Mutating a nanobody against cob(I)alamin adenosyltransferase

Target, cob(I)alamin adenosyltransferase from unclassified Lachnospiraceae (possibly one domain of it): MVHIYYGNGKGKTTAATGLALRAASRGYQVLFVQFLKDGTSGEIACLRKMDGVDVLTQKGSYPFFSSMTEEQKEAAAKEYSDLADKGLLFLKEEGKAKRLLVLDEVLHAIRYHLLPEERLLELLSYSNETREIVLTGYNPSERILSAADYITEMQKVRHPYDVGITSREGIEW

Starting nanobody: QVQLQESGGGLVQPGGSLRLSCAASGTTSDIFLMGWYRQAPGKERELVASIMGNGNTNYAESVEGRFTISRDNVKNTLYLQMNSLKPEDTAMYYCRDLYYDSWGQGTQVTVSS

Predicted starting complex, target first:
């Protein structure tokens, strides 16, 4: 089945991480893929140590999208195509184990045109009763929404950033 | 591009053990999903076992409980520990990088009394 956690609120990656933990505890093979992040957040270190969980992150370090050069966008797009290809191979490989693919921040990568939407739709076409797919990010298209079985919107009601408190270790990263 | 070289095959008696090795070279930083395949004379090549980076494994039913796939990411080496060998395990064994679809040249395993 396909799951979407989207919106402008906090909790999308946390929810996807929690589902990855639950699935791994029940013998799922989990592939956790992060877009737009360099893998330095605390949960990534923990996920890499978990039995039954593999993590893929970008290797390059890039500024915020609005500050990327065209060369940086091309490099990011190549890396994200590679991440999507590995996700596809993970879904297509035969085997008895149930599988969970997490595509963290993939919806932002699509919004920035760093990954074609058709690549994500191809991945979603391989979902079934033994192949779970989780998407996180912001503002999914109607085509992506129509492919989902679970849809959860995280709406910001209040955030400390609005009063000048910035990102905190262990909470946002 | 990844280049693969198998070793460790040979002749062994039924009930014996062998350990196959597959050395990977080239662009090894992209190694993600690796596997062992085998082909007996007149048969199609079949999956024996596969492994991802931190230990997600799959085994063919015919080898489960007898064979163990493992991987040393420092040496970029894939292993297949084969225990309780049977004549039916006689085949050419191939290492494969499943992402690049790269194959080694193979190593022969013969289980005979």
């Amino acid at each position: 089945m396909v799951h979407i956690y989207y919106g402008n609120g906090k909790g999308k990656t946390t929810a996807a991480t929690g589902l990855a933990l639950r699935a791994a505890s029940r013998g799922y093979q989990v592939l956790f893929v992060q877009f737009l992040k360099d893998g330095t957040s605390g949960e990534i270190a923990c996920l890499r140590k978990m039995d039954g969980v593999d993590v893929l992150t970008q290797k390059g370090s890039y500024p915020f999208f609005s500050s990327m050069t065209e060369e940086q966008k091309e490099a990011a797009a190549k890396e994200y195509s590679d991440l999507a290809d590995k996700g596809l191979l993970f879904l297509k490989e035969e085997g008895k184990a149930k599988r969970l693919l997490v595509l963290d921040e993939v919806l932002h990568a699509i919004r920035y045109h760093l990954l074609p939407e058709e690549r994500l739709l191809e991945l979603l076409s391989y979902s079934n009763e033994t192949r779970e797919i989780v998407l996180t990010g912001y503002n999914p298209s109607e085509r992506i929404l129509s492919a989902a079985d679970y849809i959860t919107e995280m709406q910001k009601v209040r955030h400390p950033y609005d009063v000048g408190i910035t990102s905190r270790e262990g909470i946002e990263w | 591009q990844v280049q693969l070289q198998e070793s460790g095959g040979g002749l062994v008696q039924p009930g014996g053990s062998l350990r196959l090795s597959c050395a990977a070279s080239g662009t090894t930083s992209d190694i993600f999903l690796m596997g062992w395949y085998r082909q007996a004379p007149g048969k199609e090549r079949e999956l024996v076992a596969s492994i991802m980076g931190n230990g997600n494994t799959n085994y063919a039913e015919s080898v489960e409980g007898r064979f163990t796939i493992s991987r040393d990411n420092v040496k970029n080496t894939l292993y297949l520990q084969m225990n309780s060998l049977k004549p039916e395990d006689t085949a050419m064994y191939y290492c494969r990088d499943l992402y690049y679809d790269s194959w080694g040249q193979g190593t022969q395993v013969t289980v005979s009394s």

The site combines target strands carrying Q29, L31, D54 and L56, a helix carrying K86, L89 and F90, and loops around G52 and from E93 to A97. It offers a hydrophobic patch among charged side chains and accessible backbone. At the start, the binder's CDR1 lies over the patch, CDR2 meets the region around target Q29 and D54, and CDR3 reaches the helix. Residues are numbered sequentially along each chain, without an antibody scheme. All structures and binding outcomes here are computational estimates, and none has been measured.

1. Binder Y99, in CDR3, hydrogen-bonds to target D82 and rests against D85 and K86. What does Y99L do to the starting design?

Result: The mutation is computed to be strongly unfavorable. The mutant cannot be placed reliably on the target, so its contacts are unknown. Leucine lacks both the hydroxyl and the broad ring, and either loss may matter.

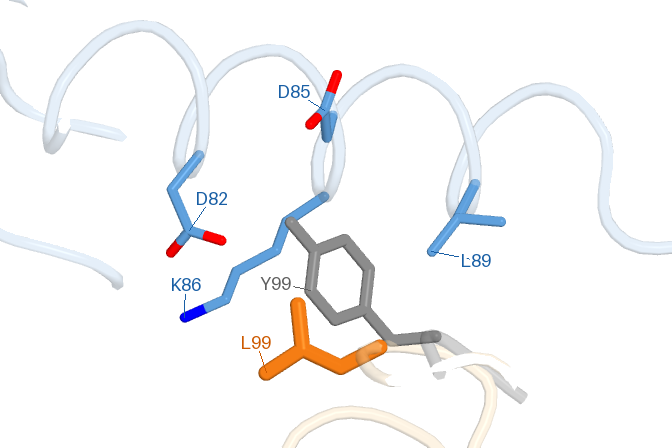
Y99L is shown with target D82, D85, K86 and L89, with the old side chain gray, the new one orange and target residues blue. In every panel, a dashed line is a polar contact in that particular model; a bond that most other predictions lack is treated as absent in the text.

2. In CDR1, binder F32 sits against target L31, L56, K86 and L89. How does adding a hydroxyl through F32Y compare?

Result: This small change is computed to be strongly unfavorable, and no dependable binding mode emerges. A hydroxyl among three leucines would probably shed its water without finding a partner, and it may also crowd the patch.

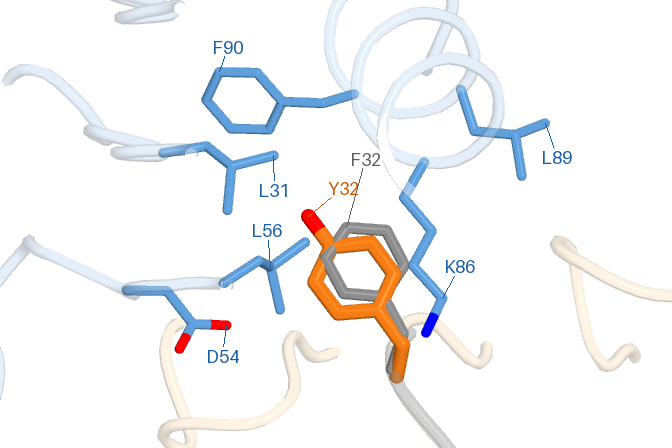
F32Y is shown with target L31, D54, L56, K86, L89 and F90.

3. Binder D30, also in CDR1, forms a salt bridge with target K59. What follows from D30V?

Result: Valine is computed to be strongly unfavorable, leaving the binder's placement uncertain. A nonpolar side chain cannot pair with lysine's charge, which suggests that the starting arrangement depends on the salt bridge.

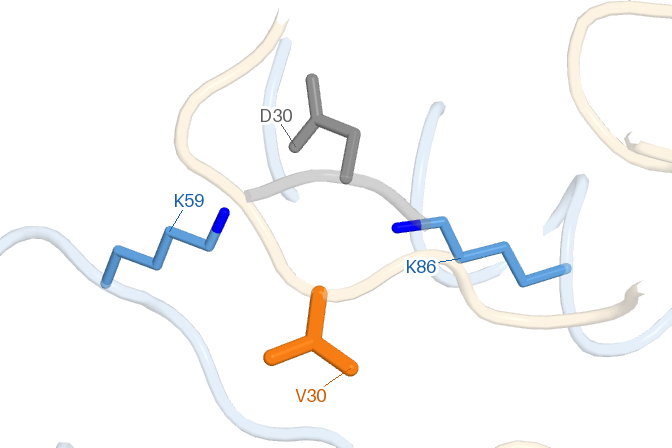
D30V is overlaid on the earlier design's pose beside target K59 and K86.

4. Threonine resembles valine in shape but can hydrogen-bond. What if D30T replaces the same binder partner of target K59?

Result: It too is computed to be strongly unfavorable, with no trustworthy model of the complex. Polarity alone seems insufficient at this stage. Both replacements remove the charge and add a branch near the backbone, so either feature could be responsible.

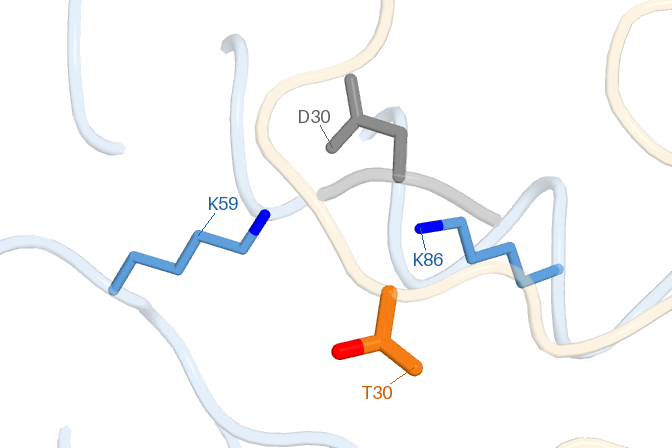
D30T is overlaid on the earlier design's pose beside target K59 and K86.

5. Binder T28 in CDR1 has no consistent target contact, while L98 in CDR3 only grazes target L89 and E93. What do T28I and L98Y do together?

Result: The pair is computed to be favorable, and both mutations enter the best design so far. Binder I28 still has no regular partner, but Y98 lies against target L89 and E93 and hydrogen-bonds to E93. Binder L47 also meets E93, and the backbone of binder G53 bonds to target D54, while binder L33 leaves L89 and E93. Tyrosine plausibly suits a leucine beside a glutamate by offering a ring and a hydroxyl, although its effect is not separated from that of T28I.

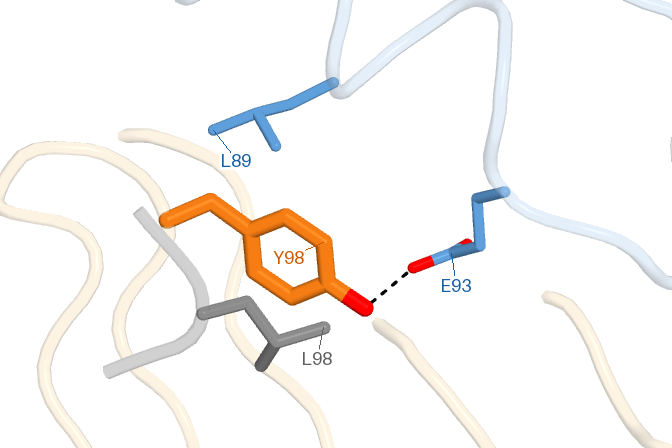
L98Y is shown with target L89 and E93.

6. Binder Y99 now leans on target K86 and makes a backbone hydrogen bond to it. How does Y99N fare?

Result: The mutation is computed to be unfavorable. Binder N99 keeps the backbone bond and adds a side-chain bond to target K86, but loses the packing. Covering the lysine's long carbon chain appears to be worth more than another polar contact.

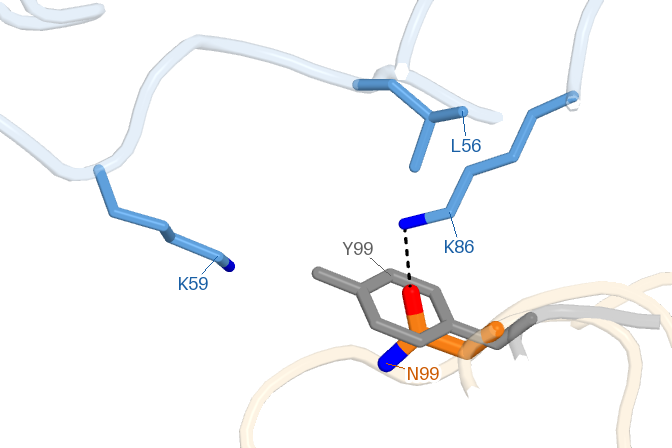
Y99N is shown with target L56, K59 and K86.

7. In CDR2, binder N58 hydrogen-bonds to target E93 and the backbone of E94, K96 and A97, and nestles against G95 and A97. What is the effect of N58R?

Result: Arginine is computed to be strongly unfavorable, and the mutant has no convincing docked position. A compact amide can both donate and accept hydrogen bonds close to this loop. Arginine is probably too long to fit there, despite the nearby glutamates.

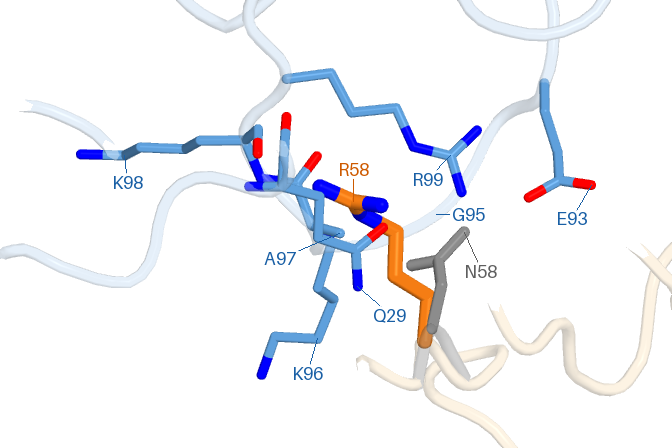
N58R is overlaid on the earlier design's pose with target Q29, E93, G95, K96, A97, K98 and R99.

8. Binder N56 in CDR2 rests on target Q29, and binder R96 in CDR3 brushes target L89. What happens with N56Y and R96V?

Result: Together they are computed to be unfavorable. Binder Y56 spreads over target G27, Q29, D51 and G52 and makes a backbone bond to Q29, while binder Y59 gains a backbone bond with target K96. Binder V96 has no lasting contact. These added contacts do not explain the decline, and neither mutation can be blamed alone.

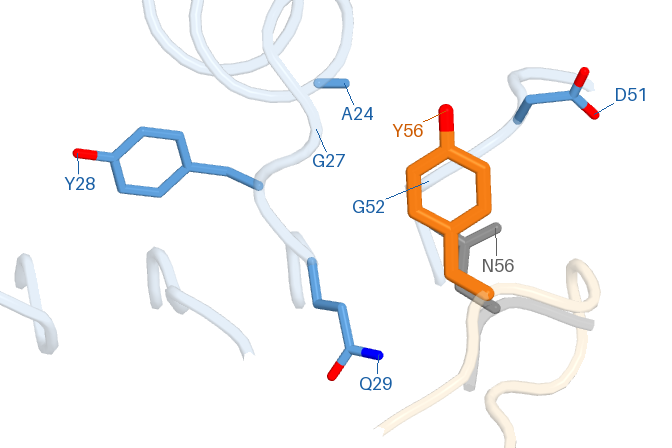
N56Y is shown with target A24, G27, Y28, Q29, D51 and G52.

9. In the best design so far, binder F32 touches target L31, L56 and K86. What does the smaller, still hydrophobic side chain of F32L do?

Result: The change is computed to be strongly unfavorable. Binder L32 contacts only target D54. Despite some gains elsewhere, binder N54 loses its hydrogen bonds to target D54, and binder Y98 leaves target L89. Leucine probably cannot fill the ring's space, allowing the wider interface to shift.

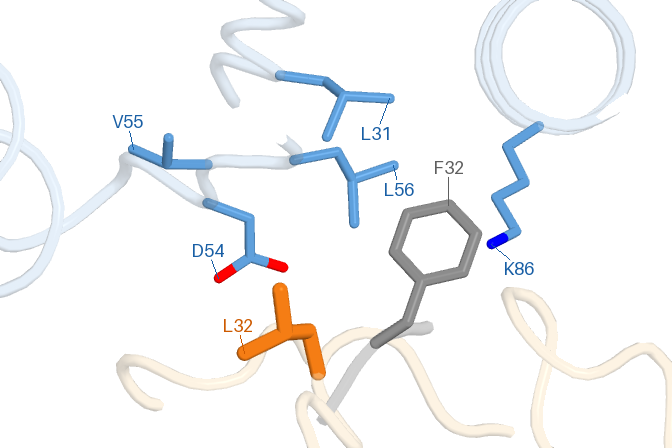
F32L is shown with target L31, D54, V55, L56 and K86.

10. Binder Y99 still lies along target K86 and bonds to it through the backbone. How does Y99Q compare?

Result: Glutamine is computed to be unfavorable. It retains only the backbone bond. New hydrogen bonds appear elsewhere, but binder F32, M52 and Y98 lose their packing with target K86, F90 and L89, respectively. As with asparagine, an amide seems a poor substitute for the ring.

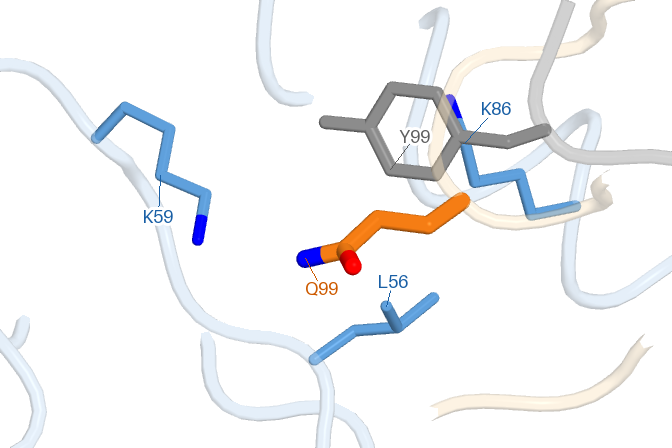
Y99Q is shown with target L56, K59 and K86.

11. Binder I31, between D30 and F32 in CDR1, makes no persistent contact with the target. What comes of I31P?

Result: Proline is computed to be favorable and joins T28I and L98Y in the best design so far. Binder P31 only skims target D54, but binder D30 gains a salt bridge with target R48, and binder L33 meets target F90. Binder N58 gives up some loop contacts. Proline restricts the backbone, so it may help by positioning its neighbors.

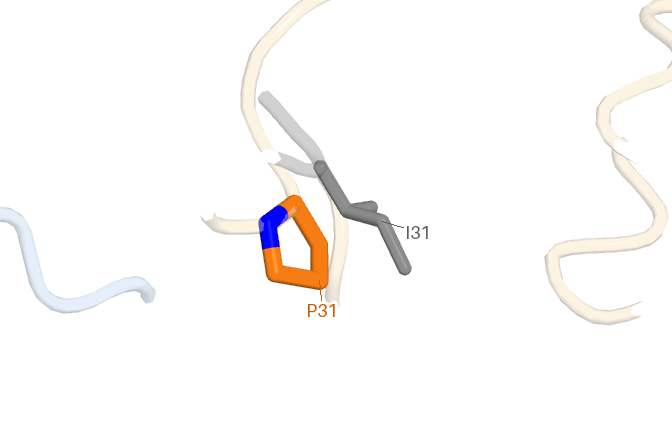
I31P is shown with no target residue close enough to be drawn.

12. Binder M52 in CDR2 lies against target Q29, D54 and F90. What does introducing a positive charge with M52K do?

Result: This mutation is computed to be strongly unfavorable, and no reliable complex is predicted. Lysine might seem a partner for target D54, but the position also faces F90. Burying a charge there probably costs more than a salt bridge could return.

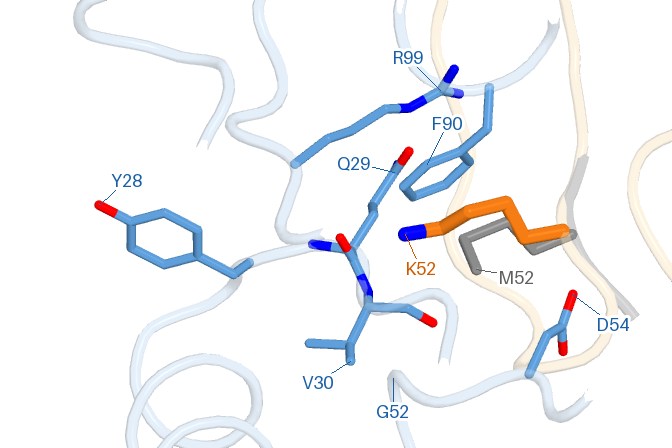
M52K is overlaid on the earlier design's pose with target Y28, Q29, V30, G52, D54, F90 and R99.

13. Binder N54 in CDR2 touches target G52 and V53 and hydrogen-bonds to D54 and the V53 backbone. Binder R96 just reaches target L89. How do N54D and R96M fare together?

Result: The combination is computed to be strongly unfavorable. The new aspartate bonds to the backbone of target G52 but sits against the negatively charged D51. Binder M96 finds no regular partner, and binder D30 loses both salt bridges. Repulsion from target D51 is a likely contributor, though removing binder R96, as in mutant 8, may also matter.

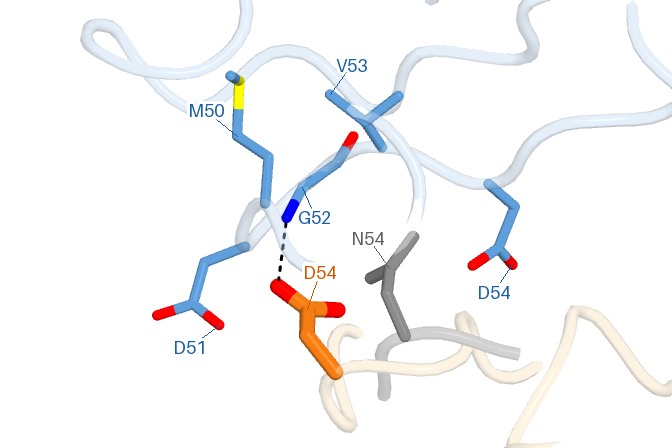
N54D is shown with target M50, D51, G52, V53 and D54.

14. Binder N54 retains those contacts with target G52, V53 and D54 in the best design so far. What does N54Y do?

Result: Tyrosine is computed to be favorable and is carried forward. Binder Y54 lies against target K49 and D51, and its backbone bonds to that of target G52. Target D54 gains packing from binder F32 and a backbone bond from binder L33, while binder Y37 bonds to target E93. A neutral ring may suit this charged edge by covering it without repulsion. Binder D30 loses both salt bridges, so they appear dispensable in this arrangement.

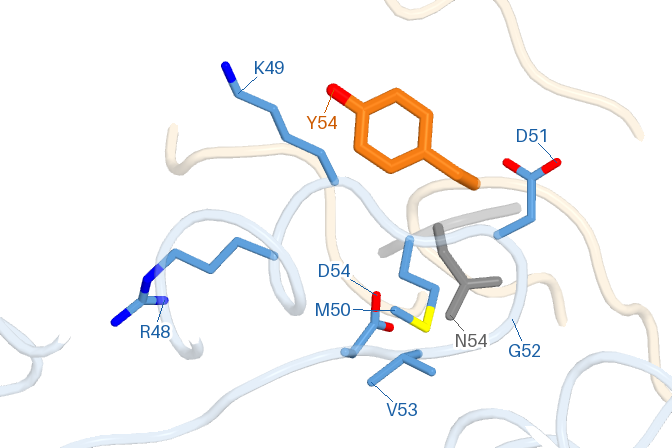
N54Y is shown with target R48, K49, M50, D51, G52, V53 and D54.

15. Binder F32 now contacts target D54 as well as L31 and L56. What is the effect of F32R?

Result: The swap is computed to be strongly unfavorable. Binder R32 makes only glancing contact with target D54 and forms no salt bridge, while binder S50, Y54 and N56 each lose a hydrogen bond. The two target leucines probably need a nonpolar cover more than the aspartate needs a countercharge.

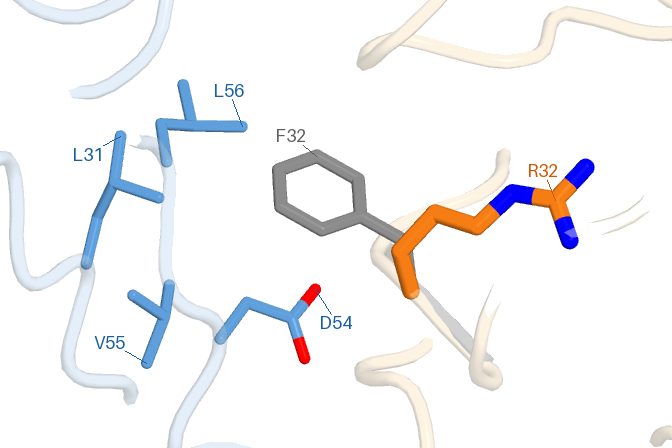
F32R is shown with target L31, D54, V55 and L56.

16. With P31 and Y54 now in the binder, and F32 against target L31, D54 and L56, how does F32L compare?

Result: Here it is computed to be unfavorable, a milder setback than before. Binder L32 again rests only on target D54. Binder Y99 gains contact with target L31 but leaves K59. The surrounding sequence seems to alter the penalty, yet leucine still fails to span the patch.

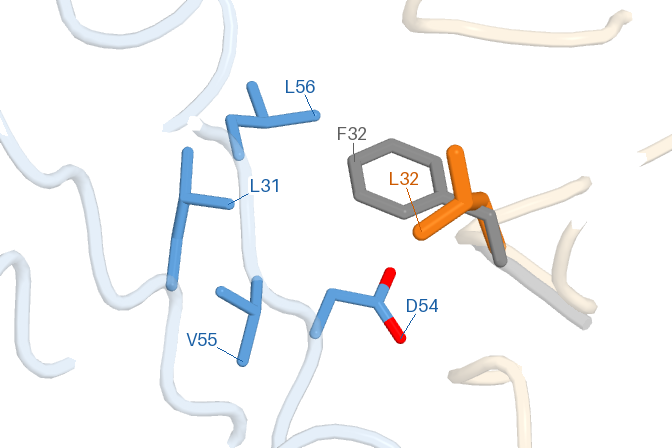
F32L is shown with target L31, D54, V55 and L56.

17. Binder L33 in CDR1 touches target F90 and makes a backbone bond to D54. Binder Y99 lies against target L56 and K59, with a backbone bond to K86. What do L33R and Y99L do together?

Result: The pair is computed to be unfavorable. Binder R33 keeps the old contacts and adds a hydrogen bond to target Q29 and a salt bridge with E93, but approaches the positive target R99. Binder L99 keeps only the backbone bond. Repulsion and lost packing could both contribute, the latter agreeing with the other replacements of binder Y99.

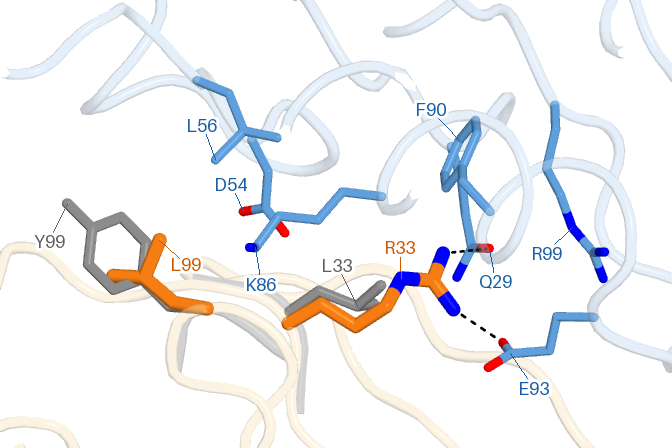
L33R and Y99L are shown with target Q29, D54, L56, K86, F90, E93 and R99.

18. What happens when F32G removes the binder side chain that covers target L31, D54 and L56?

Result: Glycine is computed to be unfavorable. It scarcely reaches target D54, binder L33 leaves target F90, and binder Y54 loses its backbone bond with target G52. An uncovered patch and a looser CDR1 are plausible causes. The penalty is smaller than for arginine, perhaps because there is no bulky charged group to accommodate.

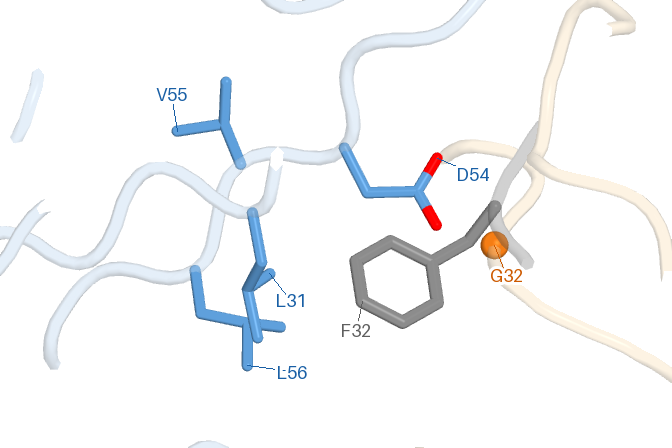
F32G is shown with target L31, D54, V55 and L56.

The best design overall is mutant 14, carrying T28I, I31P, N54Y and L98Y. It is computed to be far more favorable than the start, and its interface is predicted with confidence.

Final nanobody: QVQLQESGGGLVQPGGSLRLSCAASGTISDPFLMGWYRQAPGKERELVASIMGYGNTNYAESVEGRFTISRDNVKNTLYLQMNSLKPEDTAMYYCRDYYYDSWGQGTQVTVSS

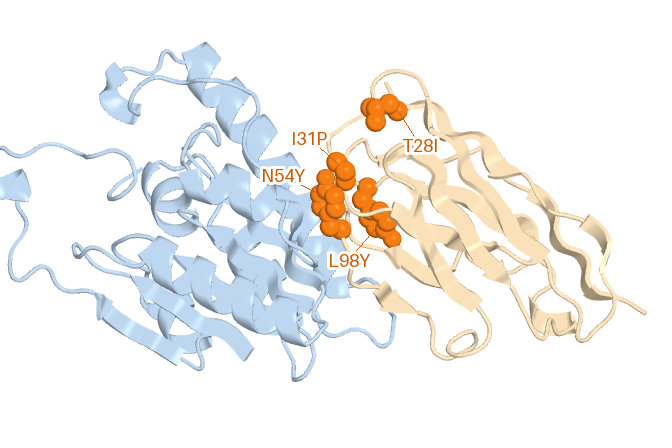
The whole final complex is shown with the target pale blue, the binder pale orange and the side chains that differ from the start as orange spheres.

The predictions favor a binder with aromatic side chains at four positions. Binder F32 covers target L31 and L56 and is preferred to tyrosine, leucine, arginine and glycine. Binder Y99 rests on target L56 and K59, and binder Y54 covers target K49 and D51. Binder Y98 joins target L89 and E93, although it is only tested alongside T28I. Proline at binder position 31 is also favored, probably for loop shape.

Around these rings, the modelled interface uses nonpolar binder L33 against target F90 and binder M52 against the strands. The small amides of binder N56 and N58 bond to target backbone, while the backbone of binder L33 and G53 engages target D54. Binder S50 bonds to target Q29 and R99, and the framework contributes Y37 and L47 at target E93, and E61 and E64 at target K96.

The predictions disfavor shrinking binder positions 32 and 99, or putting a positive charge at 32, 52 or 58 merely because a target acid is near. Paired mutations also suggest avoiding like charges beside target D51 and R99. Binder D30 is safest retained, since the starting design is sensitive to its replacement, even though its salt bridges are absent from the final model.